# Shaping a minibinder against a recombinase domain

The starting design is a helical minibinder of 68 residues:
QRSFSESDRVFEELLELYKAMGDKEFFIELLKFLFNEEQLDEFERFVEEYGDDEERRRLKDIFKELRR

It sits on a resolvase/invertase-type recombinase catalytic domain-containing protein from the Terrabacteria group, whose sequence is:
MKVVGYLRVSTVDQEHGIAAQRAAIWGEADRRGWAVEFIEDAGKSGKDIDRPGITRALGLLSRGEADALVVSKLDRLSRSLSDFARLLDLASRQGWSIIALDLGIDTSTPTGKLVASVMAAVAQWERETIGLRTKEALAAAKAKGVHVGRPRKLDPAVARRIRNLRSRGHTYRAIADRLNADAVPLPGGGARWHPSGVRQTALRAS

Folding the sequences together gives this model.
Amino acid sequence: MKVVGYLRVSTVDQEHGIAAQRAAIWGEADRRGWAVEFIEDAGKSGKDIDRPGITRALGLLSRGEADALVVSKLDRLSRSLSDFARLLDLASRQGWSIIALDLGIDTSTPTGKLVASVMAAVAQWERETIGLRTKEALAAAKAKGVHVGRPRKLDPAVARRIRNLRSRGHTYRAIADRLNADAVPLPGGGARWHPSGVRQTALRAS
Amino acid sequence: QRSFSESDRVFEELLELYKAMGDKEFFIELLKFLFNEEQLDEFERFVEEYGDDEERRRLKDIFKELRR
Repeated sequence: MKVVGYLRVSTVDQEHGIAAQRAAIWGEADRRGWAVEFIEDAGKSGKDIDRPGITRALGLLSRGEADALVVSKLDRLSRSLSDFARLLDLASRQGWSIIALDLGIDTSTPTGKLVASVMAAVAQWERETIGLRTKEALAAAKAKGVHVGRPRKLDPAVARRIRNLRSRGHTYRAIADRLNADAVPLPGGGARWHPSGVRQTALRAS
Repeated sequence: QRSFSESDRVFEELLELYKAMGDKEFFIELLKFLFNEEQLDEFERFVEEYGDDEERRRLKDIFKELRR
């Protein structure tokens, strides 16, 4: 059986280095007689979404060039149950398996298929619970006449201040930093100003 | 006839999984990964209300371990 051993570190993940992950997967591959191709994501960019290695790994699997995706720990692959459930569905539809050594998950086995089924069911349960609570909050807000999803009012003096600073050449980031330093309240009740919120405020005429 | 909730379906699948594998340590780690304390309490109540005597006995030790 040919497998893709997926290895991942972030800049802050000091306890589970690449060498340890490789050794764990290699040890299991030796015991089971797997042919292993390792693919690595080293998150030195500072962005968690920059994972070209996983994209390459999924490409190999989708083309049938490997039979399974192997990780030493499940959190190397996904930290959200919803994301993992999506990968399980993809693997099932494309005909490859997921193996996570830390939990002993192997979706090629009958027991591993049961684990995958349970995880998919939990992810679905969580999605429906979140969706219901969102619907209830929106219904309650509409019943009270609250304007959902928008700041209900903005102090015109704040809007004028933002536009004045912008016209003098200040960046949206510099303006946001200044507003936060002065503890200027956000119209939507958020904790702090961000450059995107400053930009939206500067671009609104009223 | 009982109306099936999504949680009831999940809990039944978990009982089926434990019966199939029988590995206590794996099952404990799986439950820690899947559930917060409220969800674990809900699963325990499900086992007490709808589980058979064997399921109640086997899972009693697991719930005790999870709350340690």

Residues numbered above 68 belong to the target, and the rest to the binder. The binder's first helix lays V10, L14 and L17 along a target helix running from L114 to W125. From the second helix, F26 meets L103 and V115, F33 meets L74, L81 and M119, and L34 meets L81 and V122. Several side chains, including F35 and Q39, gather around the target's W125.

All structures and outcomes here are computed, not measured. Each step mutates the best design so far, called the reference, and is compared with it.

## 1. What does E6->K / V10->A / E13->Y do?

It is predicted to impair binding, and the starting design remains the reference. The variant has no reliable placement on the target. Lysine would remove the like-charge pairing of E6 with the target's E128, but alanine offers less than V10 to A121, V122 and W125, and tyrosine adds bulk where E13 grazes S117, V118 and A121. Lost nonpolar contact is one possible cause.

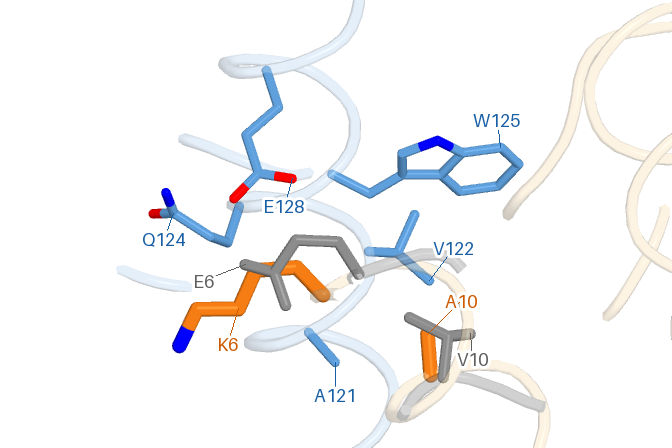
E6->K and V10->A near target A121, V122, W125 and E128, with old side chains in gray, new ones in orange and target residues in blue. Here and below, any dashes link polar atoms that lie close in one sampled model; a bond that most other predictions lack is treated as absent in the text.

## 2. How does L14->Q / E29->P / F35->W fare?

The predicted effect is negative, so the mutations are dropped. No dependable pose emerges. Glutamine puts a polar group where L14 touches V118, and tryptophan needs more room than F35 beside V122 and W125. E29 only brushes L103, but proline there could distort the second helix.

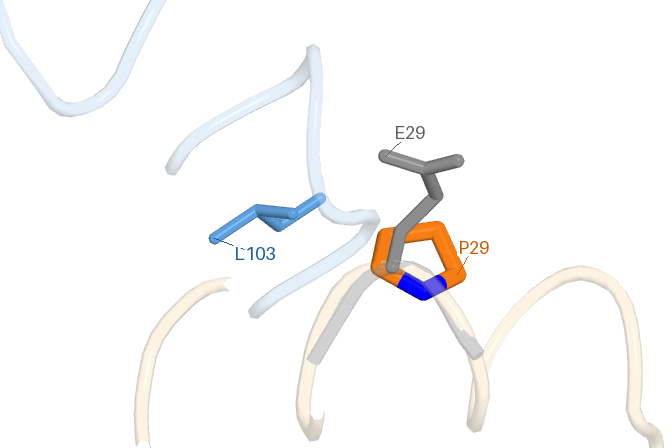
E29->P beside target L103.

## 3. What comes of V10->L / Q39->K / E42->I?

Predicted binding is greatly improved, and this variant becomes the reference. L10 keeps valine's partners, A121, V122 and W125, with a larger side chain. K39 still lies against W125 and adds a salt bridge to E126. Where E42 hardly reaches W125, I42 rests on W125, T129 and R133.

The binder also shifts. S7 trades its packing against W125 for a hydrogen bond, F11 leaves W125, and F26 moves from V115 toward D102 and G104. More nonpolar cover around W125 and a complementary charge plausibly explain the gain, though no mutation can be credited alone.

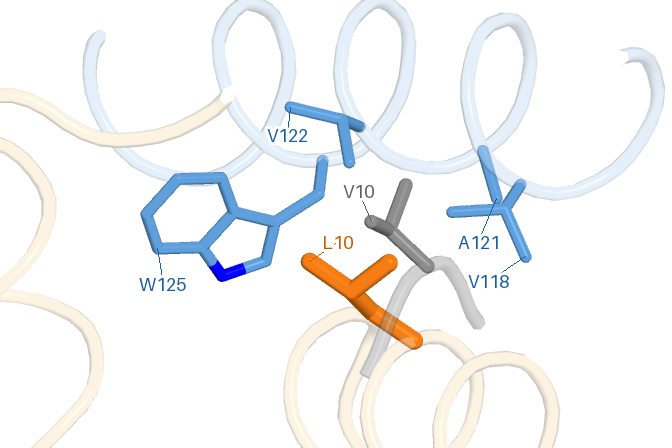
V10->L among target V118, A121, V122 and W125.

## 4. What is the effect of E6->P / F26->K / F35->L?

The set is computed to be strongly unfavorable and is discarded. Its position on the target is uncertain. In the reference, E6 touches W125 and E128, F26 covers D102, L103 and G104, and F35 leans on W125. Two aromatic rings disappear as a proline enters the first helix, and these effects cannot be separated.

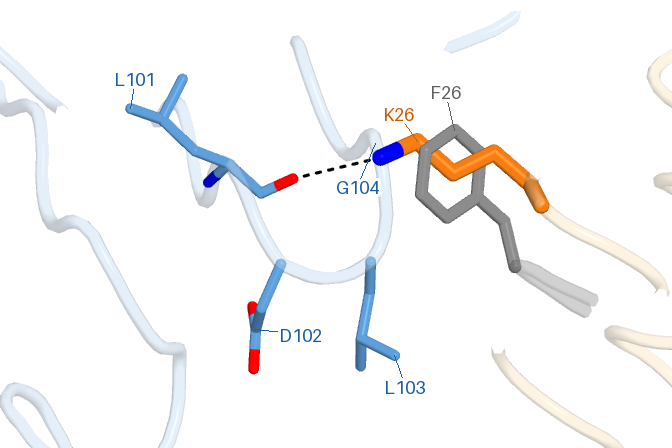
F26->K next to target D102, L103 and G104.

## 5. How does the design respond to L10->F / R67->N?

Predicted binding is sharply reduced, with no trustworthy pose, and the reference stands. R67 has no lasting target contact, so suspicion falls on position 10. A rigid phenyl ring may not fit the space leucine occupies among A121, V122 and W125.

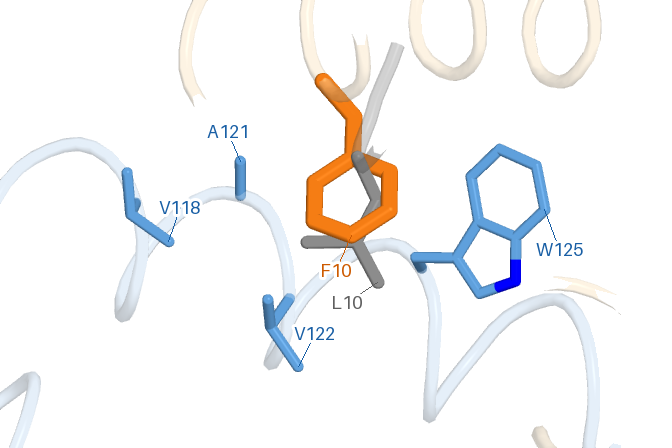
L10->F facing target V118, A121, V122 and W125.

## 6. What happens with E6->P / E13->M / F26->K?

These mutations are predicted to be very harmful and are not kept. The binder again finds no convincing placement. Methionine cannot replace the hydrogen bond from E13 to S117, and the original side chains at 6 and 26 also touch the target. Two mutations are shared with step 4, but that does not identify a culprit.

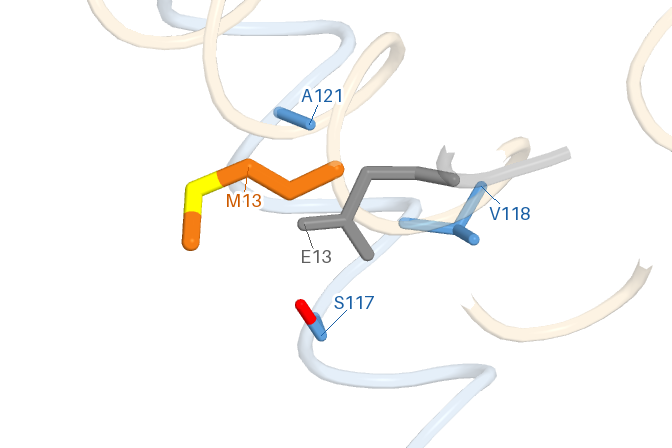
E13->M alongside target S117, V118 and A121.

## 7. What does R2->Q / E6->Q / A20->L bring?

The predicted effect is strongly negative, leaving the reference as it is. No clear pose is found. R2 makes no stable contact, and glutamine is close in size to E6, which lies by W125 and E128. A20 just reaches T111 and L114, so leucine might crowd them, but the contacts give no firm explanation.

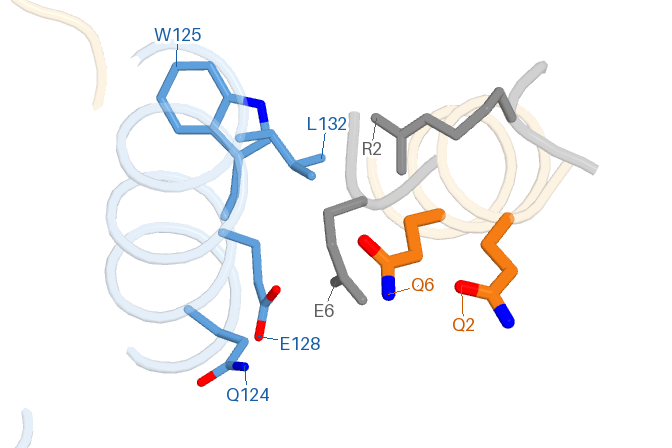
E6->Q and R2->Q, shown with target Q124, W125, E128 and L132.

## 8. How does S7->E / E13->M / F26->K turn out?

It is predicted to improve binding and becomes the new reference. E7 keeps the hydrogen bond to W125 and also lies against that residue. M13 exchanges the hydrogen bond to S117 for packing along S117, V118 and A121, a mostly nonpolar surface suited to methionine. K26 retains only L103. Elsewhere, F33 gains contact with R79 and L81, F35 reaches V122, and E6 stops touching E128.

This variant differs from that of step 6 only at positions 6 and 7. Evidently M13 and K26 can be accommodated, and the earlier loss probably reflects having P6, lacking E7, or both.

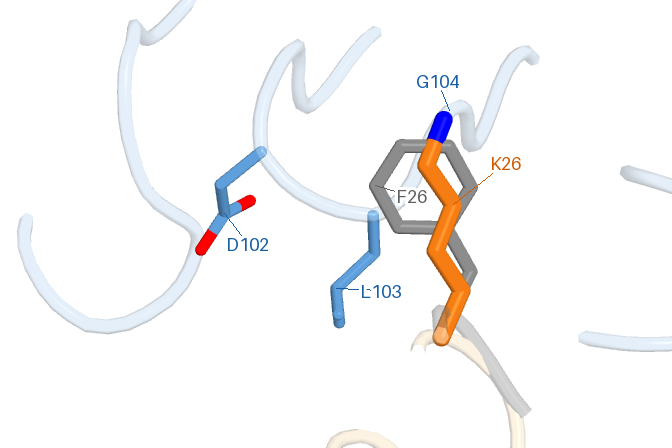
F26->K by target D102, L103 and G104.

## 9. What follows from L17->N / E38->F / I42->T?

The combination is predicted to impair binding severely and is set aside. It yields no reliable complex. L17 covers L114, V115 and V118, while I42 meets W125 and R133. Making both more polar probably weakens two separate parts of the interface. E38 has no regular partner on the target.

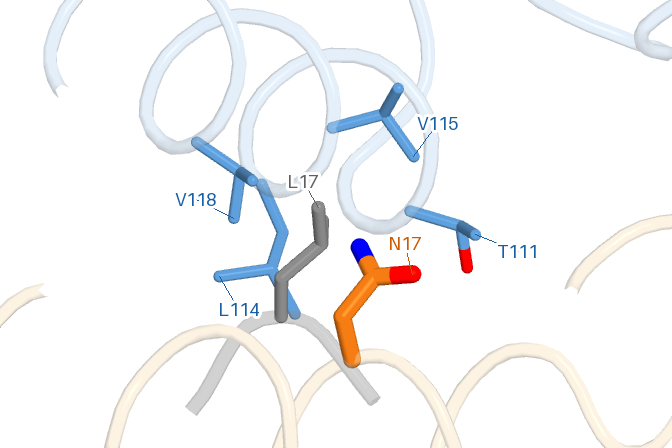
L17->N opposite target T111, L114, V115 and V118.

## 10. What does K24->R / K60->R do?

The pair is computed to be favorable and is carried forward in the reference. Neither position holds a steady target contact before or after, and both stay positively charged. The contacts do not explain the gain.

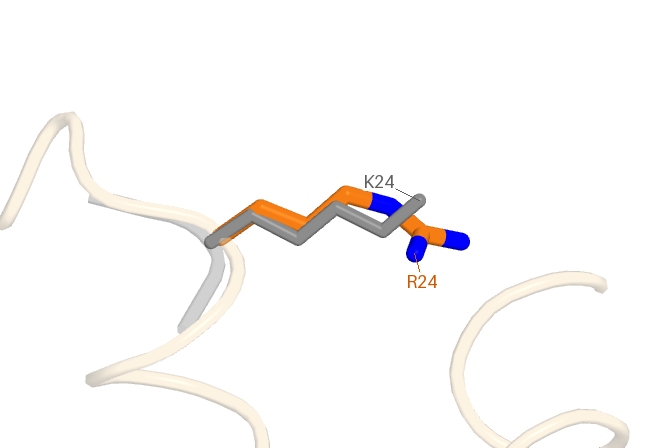
K24->R, with no target residue near enough to be drawn.

## 11. How does L34->I / E55->L fare?

Predicted binding is much reduced, so the reference is retained. I34 keeps leucine's contacts with L81 and M119 and adds V122, while I42 loses R133. Position 55 stays off the interface. These small differences hardly account for the loss, although replacing a charge with leucine could affect the binder's own fold.

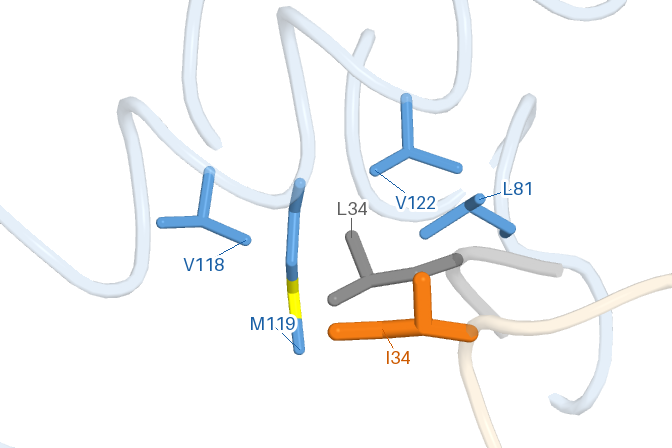
L34->I amid target L81, V118, M119 and V122.

## 12. What comes of L17->K / D41->Y / R68->S?

The predicted effect is heavily negative, and none of the mutations is kept. The binding pose becomes uncertain. Lysine brings a charge to the nonpolar patch of L114, V115 and V118, and tyrosine replaces an aspartate that hydrogen-bonds to S196. R68 has no consistent contact. Together with step 9, this suggests that position 17 needs a hydrophobic side chain, though neither step isolates it.

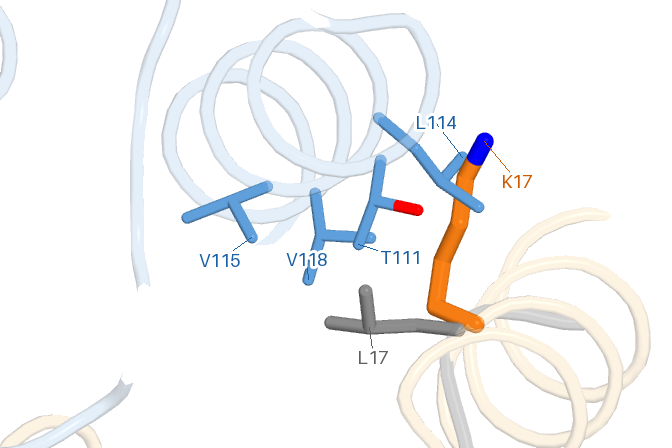
L17->K facing target T111, L114, V115 and V118.

## 13. What happens with L14->F / L34->I / F35->L?

The set is predicted to be harmful and is dropped. The pose shifts, with F14 touching V122 as well as V118, and I34 again adding V122. L35, however, gives up phenylalanine's contact with W125 and only skims V122. Extra contact with V122 may be a poor trade for an aromatic partner to W125.

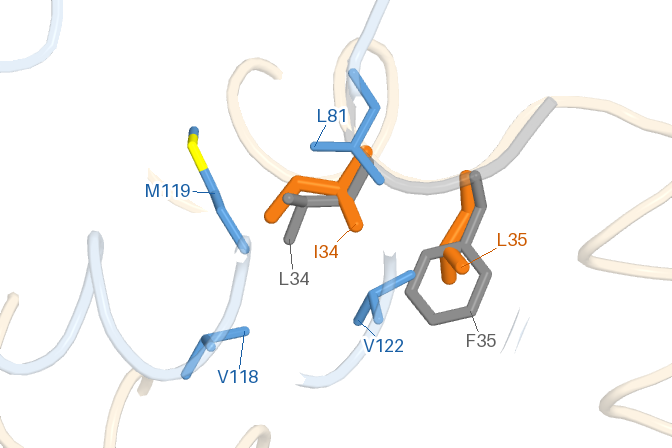
L34->I and F35->L near target L81, V118, M119 and V122.

## 14. What is the effect of K39->Y / F43->Q?

It is computed to be highly unfavorable, and the reference stays. The variant cannot be placed with confidence. Both original residues lie against W125, and K39 also pairs with E126. Tyrosine cannot form that salt bridge, and glutamine lacks the ring of F43, so either loss could matter.

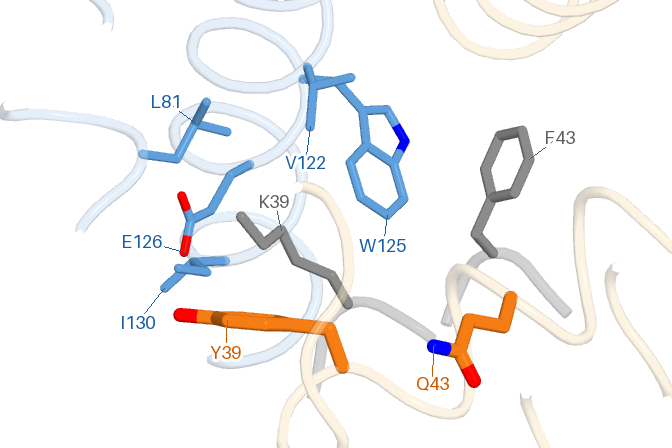
K39->Y and F43->Q around target V122, W125 and E126.

## 15. How does E6->P / L34->I turn out?

Predicted binding is reduced, and the pair is not adopted. P6 removes the negative charge near E128 but makes only glancing contact with W125. I34 adds V122 as before. Any relief from repulsion may be outweighed by proline's constraint on the helix.

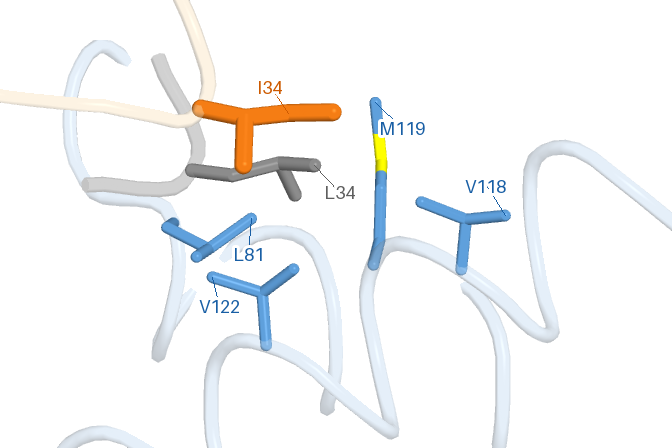
L34->I beside target L81, V118, M119 and V122.

## 16. What does E16->L / F33->K / K39->I bring?

It is predicted to impair binding greatly and is discarded. No credible pose remains. F33 nestles among L74, R79, L81, F84 and M119, where lysine would face nonpolar groups and another positive charge. Isoleucine at 39 forfeits the salt bridge to E126. Both look more disruptive than leucine replacing E16 against L114.

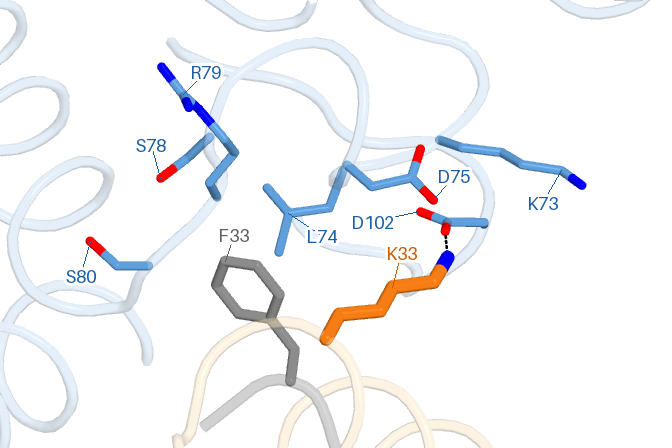
F33->K near target L74, S78, R79 and S80.

## 17. How does the design respond to F4->E / L34->I / E49->G?

Predicted binding is essentially unchanged, and the reference is kept. Positions 4 and 49 have no persistent target contact in either form. I34 once more adds V122, which K39 now touches too. Isoleucine thus seems tolerable at 34, so the losses in steps 11, 13 and 15 may owe more to the accompanying mutations.

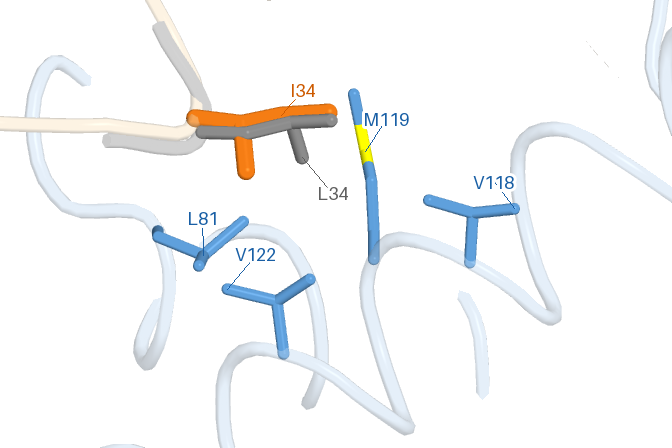
L34->I with target L81, V118, M119 and V122.

## The resulting design

The best design overall comes from step 10 and carries S7->E / V10->L / E13->M / K24->R / F26->K / Q39->K / E42->I / K60->R. Its interface is modelled with confidence, and its predicted binding is greatly improved over the start. Its sequence is:
QRSFSEEDRLFEMLLELYKAMGDREKFIELLKFLFNEEKLDIFERFVEEYGDDEERRRLRDIFKELRR

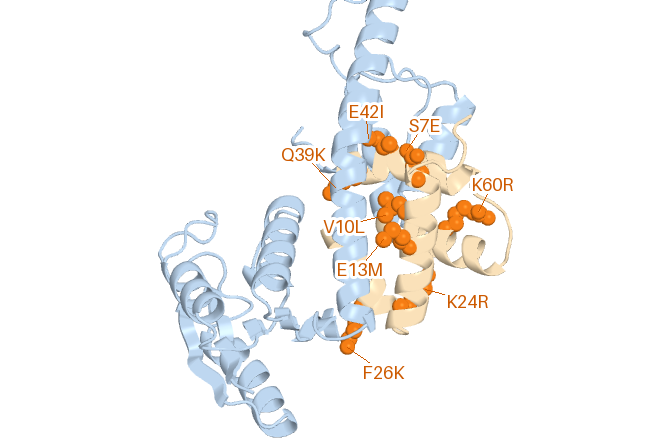
The whole final complex, with the target in pale blue, the binder in pale orange and side chains that differ from the start as orange spheres.

## What this target wants from a binder

The predictions favor nonpolar cover along the target helix from L114 to W125, supplied by binder L10, M13, L14 and L17. They also favor surrounding W125 with aromatic F35 and F43, aliphatic I42 and a hydrogen bond from E7. On the second helix, F33 fills the site formed by L74, L81, F84 and M119, L30 meets L103 and V115, and position 34 appears to accept leucine or isoleucine. The favored polar contacts include a positive residue at 39 for E126 and D41 for S196.

The predictions disfavor variants with polar or charged residues at 14, 17, 33 or 43, alanine or phenylalanine at 10, proline at 6 or 29, or a replacement for F35 or K39. Because every mutation comes with others, these preferences remain inferences from combinations.